# Nanobody variants against a Streptomyces lactococcin 972 family bacteriocin

Target, a lactococcin 972 family bacteriocin from Streptomyces: MKRSFLRLALAFTAVLGLMGLGSVGTASAAGTAVATTQYFSGFGTGSSVWTAESSAYNDAYTKASFAGYARYTCRQSGIPYTRQISPYMYWSNVTVSCTKWT

Starting nanobody, numbered sequentially along its chain: DVQLVESGGGLVQPGGSLRLSCAASGFTSSNFVLGWFRQAPGKEREFIGAIFWNNGFAYYADSEQGRFTISRDNSKNTLYLQMNSLRPEDTAVYYCAKENPLSPTLYKPDSYAYWGQGTLVTVSS

Predicted structure:
């Protein structure tokens, strides 16, 4: 979507040439979005490192979704903390960072 | 640096309950594991369970029968072991320990780098 120059134009037109469309941009001041970032931890187990970590990330994304954060706003944060807890089972703790606009 | 000090051991009657504490200090992050072990006279050190400090998630040895609960209080940097329905065979020195971050496993004594001095629990009528 080619809207990057629109963002700049909104900032400038509120001051300059758009003259009234900057008033659209100042009406956007009433719609000014506030970014909120929150961390979520996820836990999982599995018979391998990969399955345990995958399960842990899914858990983190699910927690974020319940808190109102869409998955596409989430990024993996740090390195997974994964350990073997029995001869046949792995446990993983992971963290994601998610952002929403309000 | 890392220091672990167990407390709360003592004499308790069969069927009783006891809560052990482990005061922990010297950590530089919250992404680590603390474990509980015990050693009865003449026996090898036995894994009871461990807790991931970041979120309080605990896991227990396969032989654990649901009588023990591991928890922590992040504001006091204290690990707990709640022991219920105690039996004479639970008599042992109980240790808290901190995982070795280089070890890939968490259910063996060799996976723990730091140990407290232990607290004695005696279950006897």
């Amino acid at each position: 979507m080619k809207r990057s120059f629109l963002r700049l134009a909104l900032a400038f037109t509120a001051v300059l040439g758009l003259m009234g469309l900057g008033s659209v941009g100042t009406a956007s001041a009433a719609g000014t979005a506030v970014a909120t970032t929150q961390y979520f931890s996820g836990f999982g187990t599995g018979s391998s490192v990969w399955t345990a970590e995958s399960s842990a990330y899914n858990d983190a994304y699910t927690k974020a979704s319940f808190a109102g954060y869409a998955r596409y706003t989430c990024r993996q944060s740090g390195i997974p903390y994964t350990r073997q807890i029995s001869p046949y089972m792995y446990w993983s703790n992971v963290t994601v960072s998610c952002t929403k606009w309000t | 640096d890392v220091q672990l000090v167990e407390s709360g051991g003592g004499l308790v009657q069969p069927g009783g309950s006891l809560r052990l504490s482990c005061a922990a200090s010297g950590f530089t992050s919250s992404n680590f594991v603390l474990g509980w072990f015990r050693q009865a006279p003449g026996k090898e050190r036995e894994f009871i369970g461990a807790i991931f400090w970041n979120n309080g998630f605990a896991y227990y040895a396969d032989s654990e029968q649901g009588r023990f609960t591991i928890s922590r209080d992040n504001s006091k940097n204290t690990l707990y072991l709640q022991m219920n329905s105690l039996r004479p065979e639970d008599t042992a020195v109980y240790y808290c320990a901190k995982e070795n971050p280089l070890s890939p496993t968490l259910y063996k004594p060799d996976s723990y780098a730091y140990w407290g001095q232990g607290t004695l629990v005696t279950v006897s009528s």

All structures and effects on binding described here were computed, not measured.

## Trial 1

The edit Y59→M replaced a CDR2 tyrosine that rested against target I85. Predicted binding was flat against the starting design, which remained the baseline. The methionine touched target I85 and W91, but the binder shifted, and the backbone hydrogen bonds from its P101 and S103 to target R83 were lost. The gains and losses may have cancelled.

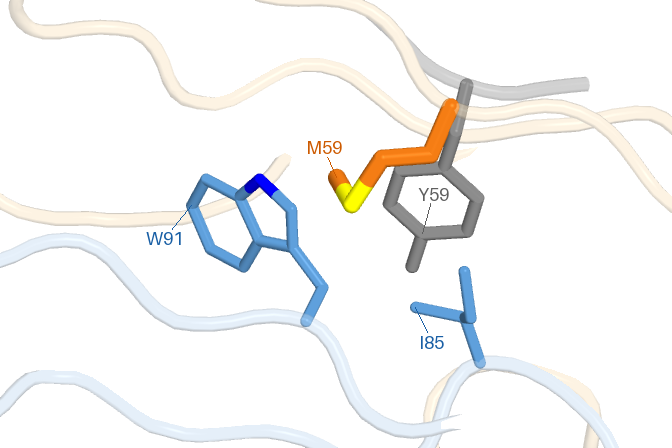
Y59→M beside target I85 and W91, with the old side chain in gray, the new one in orange and target residues in blue. Dashes in these pictures mark polar contacts in a single prediction; the text counts only contacts that most of the models share.

## Trial 2

E99→V replaced a CDR3 glutamate that formed a hydrogen bond with target Y81 and a salt bridge with target R83. The complex was predicted to be looser than with the baseline, and the edit was dropped. The variant could not be placed reliably on the target. Valine can make neither polar interaction, which probably explained the loss.

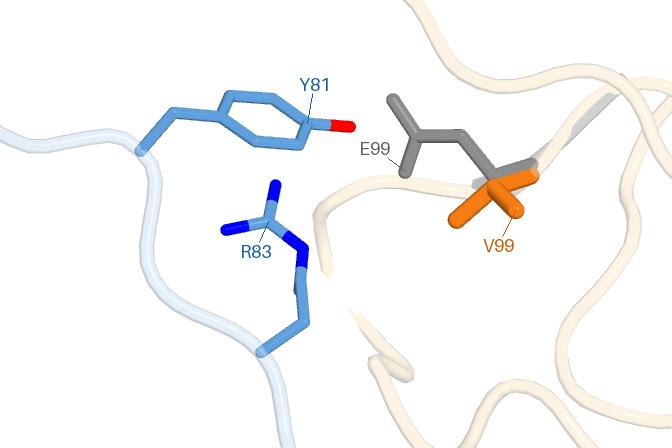
E99→V near target Y81 and R83, with the variant overlaid on the baseline pose.

## Trial 3

P101→V changed a CDR3 proline whose backbone hydrogen-bonded to target R83. The computed change in binding was negligible, so the baseline stood. Valine only grazed target R83, and the binder shifted, loosening some CDR1 and CDR3 contacts while CDR2 gained others. The interface seemed to have traded one set of interactions for another.

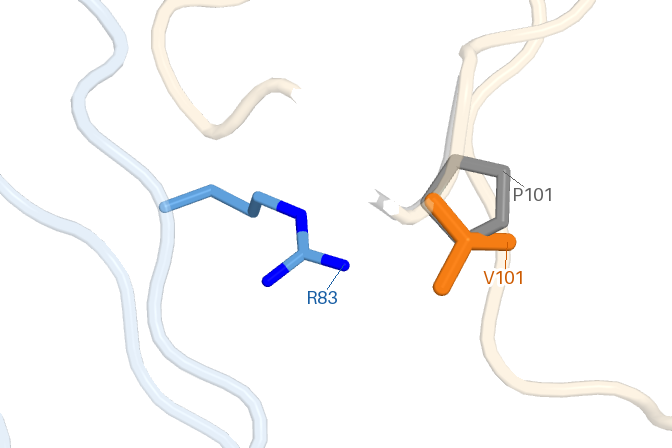
P101→V beside target R83, with the old binder overlaid on the new pose.

## Trial 4

F52→R and E99→L came together. In CDR2, F52 had nestled among target F43, Y81, W91 and N93, while binder E99 held target Y81 and R83. Predicted affinity diminished relative to the baseline, and neither edit was kept. No dependable pose emerged. Losing the salt bridge and bringing a positive charge near target R83 were both plausible causes, but the trial could not separate them.

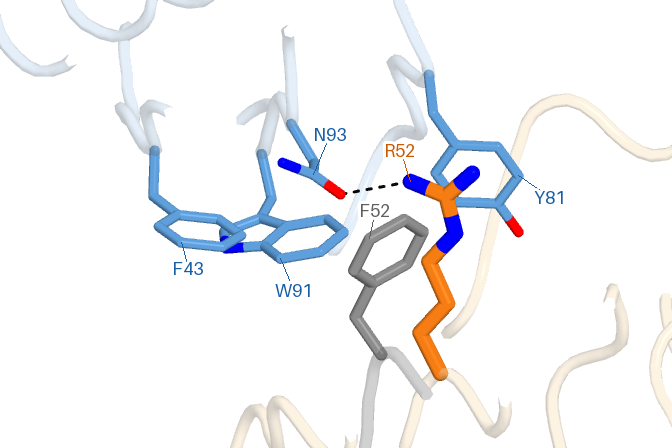
F52→R with target F43, Y81, W91 and N93.

## Trial 5

F32→L was paired with L106→F. In CDR1, F32 had only brushed target Y81. In CDR3, L106 lay against target R83 and W91 and shared a main-chain hydrogen bond with target Q84. Modelled binding went down, and the baseline stood. The variant's placement was uncertain. A phenyl ring at binder position 106 might have crowded the interface, although the edit at position 32 could also have contributed.

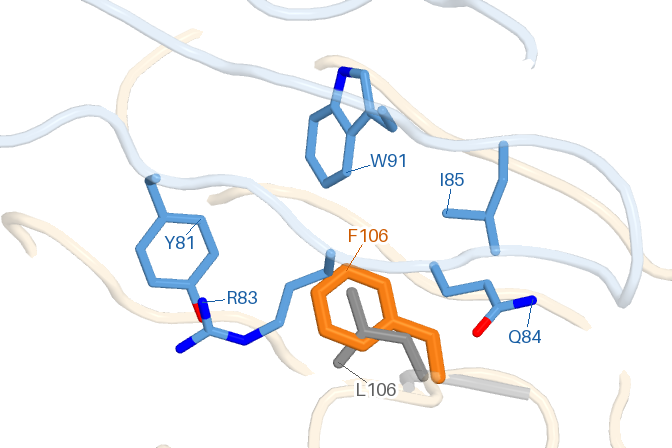
L106→F near target R83, Q84 and W91, with the variant overlaid on the baseline pose.

## Trial 6

T105→Y enlarged a CDR3 residue that leaned on target Q84. The complex was predicted to be about as tight as with the baseline, and the edit was set aside. Tyrosine still met target Q84 but found no new partner, suggesting that the ring added little. Contacts from binder V33 to target Y81 and binder S103 to target R83 disappeared.

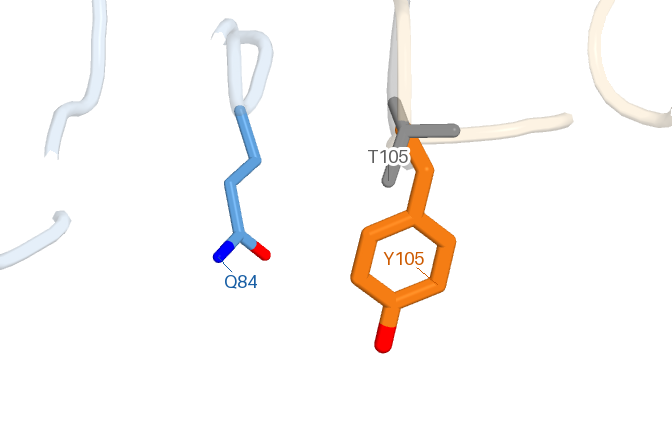
T105→Y beside target Q84.

## Trial 7

T105→N put an amide in place of the same threonine next to target Q84. The calculation showed essentially no change in binding, and the baseline stayed. Asparagine scarcely reached target Q84, and the same contacts lapsed elsewhere as with tyrosine. Side-chain packing at binder position 105 therefore seemed to matter little.

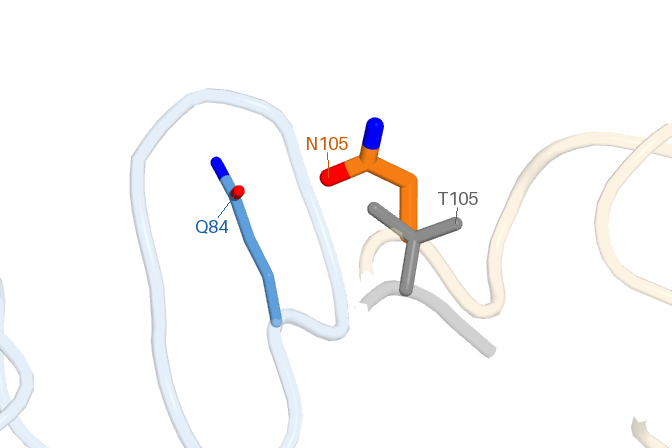
T105→N beside target Q84.

## Trial 8

L106→S put a small polar residue in place of the CDR3 leucine that touched target R83 and W91 and bonded to the backbone of target Q84. Predicted affinity improved greatly, and this variant became the baseline.

Serine kept the backbone bond and the contact with target R83 but left target W91. The binder shifted, so that its V33 moved from target Y81 to W91 and its E99 settled against target R83. Leucine's bulk had probably prevented a better fit: a side chain can make contacts and still be in the way.

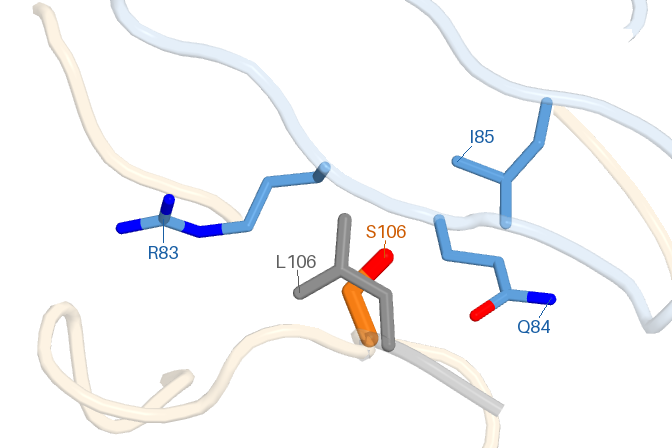
L106→S with target R83, Q84 and I85, the old binder overlaid on the new pose.

## Trial 9

P104→F replaced a CDR3 proline that shared a main-chain hydrogen bond with target Q84. Predicted binding was level with the baseline, so the edit was not adopted. Phenylalanine preserved that bond and spread across target V49, T82, R83, Q84 and Y90, while binder S106 gained a hydrogen bond to the backbone of target Q84. These added contacts did not explain the flat result.

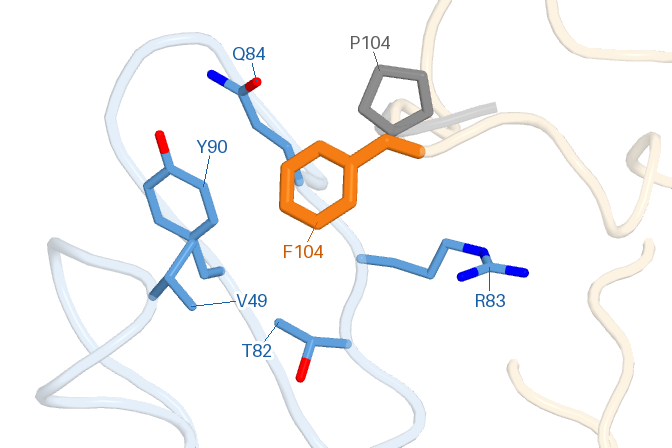
P104→F among target V49, T82, R83, Q84 and Y90.

## Trial 10

F32→T was combined with P104→F. Binder F32 had made only glancing contact with target Y81, and binder P104 had bonded to the backbone of target Q84. The complex was predicted to be tighter, and both edits entered the baseline.

Binder T32 remained at the fringe of target Y81, binder F104 covered target V49, T82, Q84 and Y90, and binder F57 reached target T45. Since P104→F alone had been neutral, F32→T appeared to make the difference, either by itself or together with F104. Its own contacts did not show why.

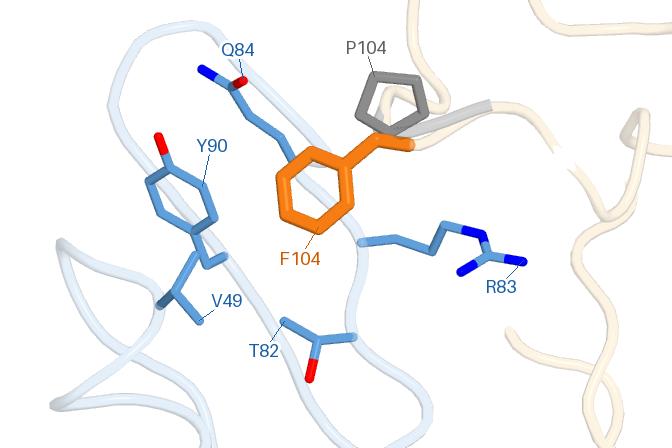
P104→F with target V49, T82, R83, Q84 and Y90.

## Trial 11

F52→L removed the CDR2 ring that sat among target F43, Y81, W91 and N93. Computed affinity fell below that of the baseline, and the edit was discarded. Leucine reached target F43 and W91 but not Y81 or N93, and binder N55 lost contact with target F43. This largely aromatic patch probably suited a broad, flat ring better than a branched aliphatic chain.

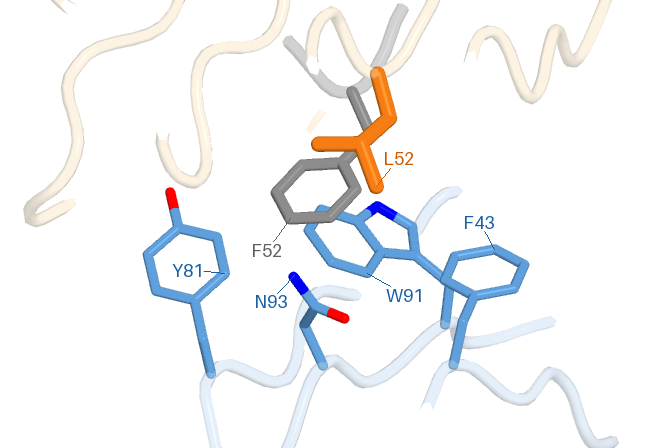
F52→L among target F43, Y81, W91 and N93.

## Trial 12

F57→Y added a hydroxyl to a CDR2 ring lying against target F43 and T45. Modelled binding was flat, leaving the baseline unchanged. Tyrosine retained those contacts and also touched target W91. The ring common to both residues probably did the useful work.

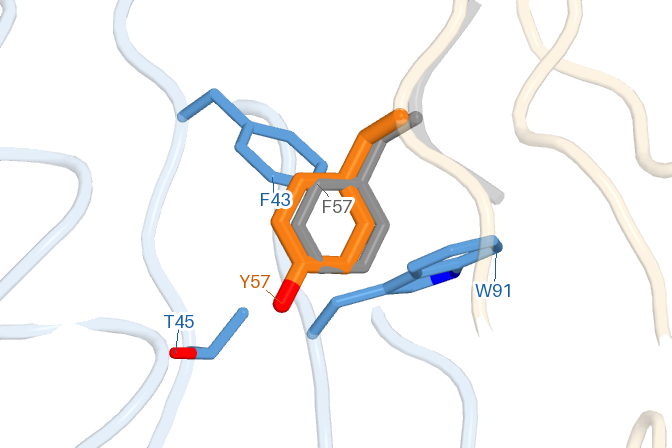
F57→Y beside target F43, T45 and W91.

## Trial 13

V33→I and T105→V altered a CDR1 contact with target W91 and a CDR3 contact with target Q84, respectively. The complex was expected to be about as tight as with the baseline, and neither edit was carried forward. Binder I33 reached target R83 as well as W91, whereas binder V105 hardly met target Q84. These conservative edits may each have been neutral, or may have offset one another.

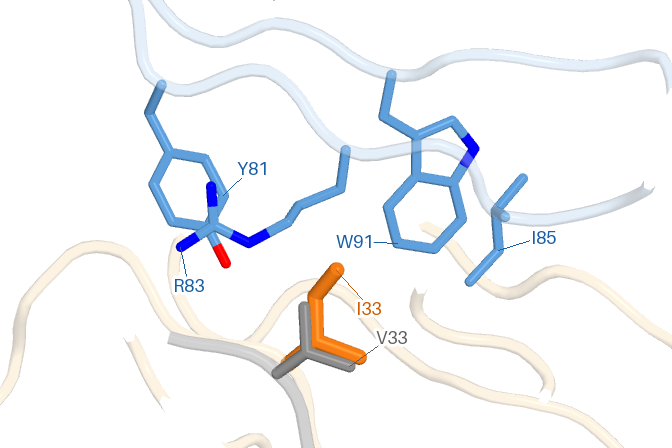
V33→I with target Y81, R83, I85 and W91.

## Trial 14

E99→Y and S106→Y placed tyrosines in CDR3, where glutamate had engaged target Y81 and R83 and serine had bonded to the backbone of target Q84. The predicted change in binding was a large decrease, so the baseline stood. No trustworthy arrangement of the complex was obtained. Loss of the salt bridge and renewed bulk at binder position 106 both fitted earlier trials, but their shares remained unknown.

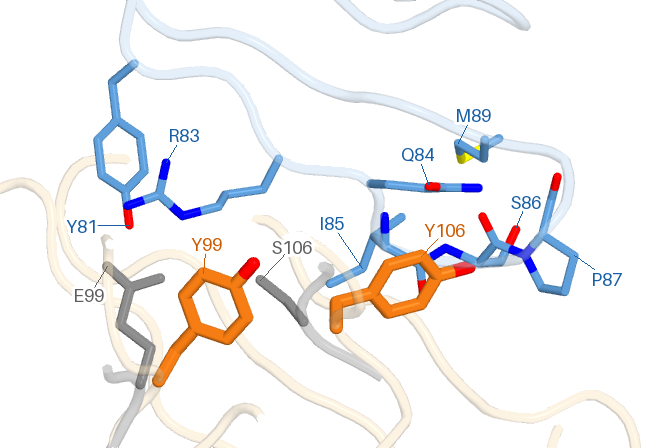
S106→Y and E99→Y near target Y81, R83, Q84 and I85, with the variant overlaid on the baseline pose.

## Trial 15

F52→S put a short polar side chain in place of the CDR2 ring contacting target F43, Y81, W91 and N93. Predicted affinity diminished against the baseline, and phenylalanine was retained. Serine touched only target W91, and binder N31 lost its hydrogen bond to target N93. As with leucine, the smaller residue probably covered too little of the aromatic patch.

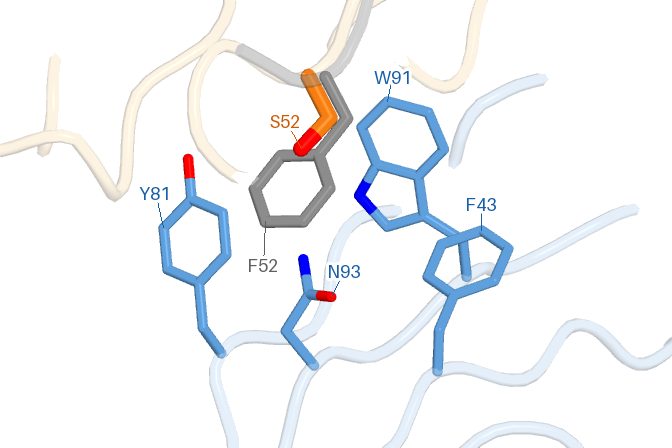
F52→S among target F43, Y81, W91 and N93.

## Trial 16

N54→I replaced a CDR2 asparagine that only skimmed target N93. Predicted binding rose sharply, and the variant became the baseline. Isoleucine lay against target F43 and W91. Meanwhile, binder F52 exchanged target F43 and N93 for R83 and I85, and binder V33 left target W91. The gain likely came from covering aromatic surface with a nonpolar side chain where an amide had contributed little.

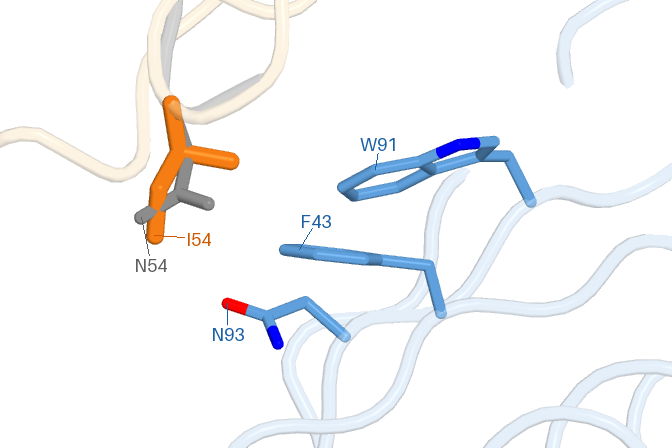
N54→I beside target F43, W91 and N93.

## What the predictions favored

The best design carried F32→T, N54→I, P104→F and L106→S, and was predicted to bind far better than the start.

Its sequence: DVQLVESGGGLVQPGGSLRLSCAASGFTSSNTVLGWFRQAPGKEREFIGAIFWINGFAYYADSEQGRFTISRDNSKNTLYLQMNSLRPEDTAVYYCAKENPLSFTSYKPDSYAYWGQGTLVTVSS

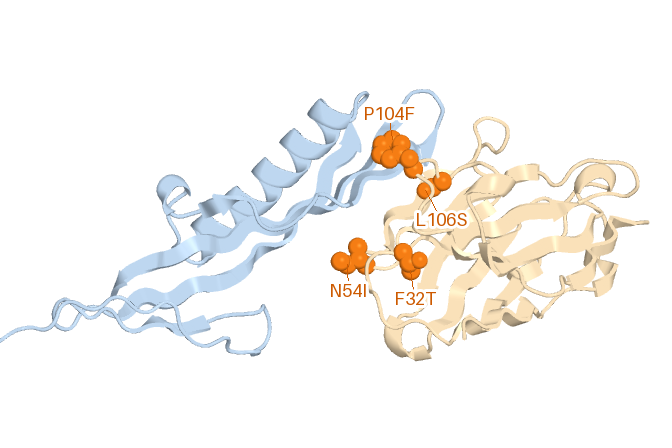
The whole final complex, with the target in pale blue, the binder in pale orange and side chains that differ from the start as orange spheres.

Over the target's aromatic patch of F43, Y81 and W91, the predictions favored a hydrophobic CDR2, with phenylalanine at binder position 52 and isoleucine at 54. Either phenylalanine or tyrosine served at 57.

Along the target strand from Y81 to S86, they favored polar pairing and a close backbone fit. Binder E99 supplied the acid for target Y81 and R83, the backbones of binder residues 104 and 106 bonded to target Q84, and binder Y107, which was never varied, lay along target Q84 to P87. A small serine was preferred at binder position 106, and threonine at 32 helped in the company of phenylalanine at 104. Binder positions 59, 101 and 105 tolerated the replacements tried.

The predictions argued against shrinking binder F52, removing the acid at 99, or placing a bulky side chain at 106.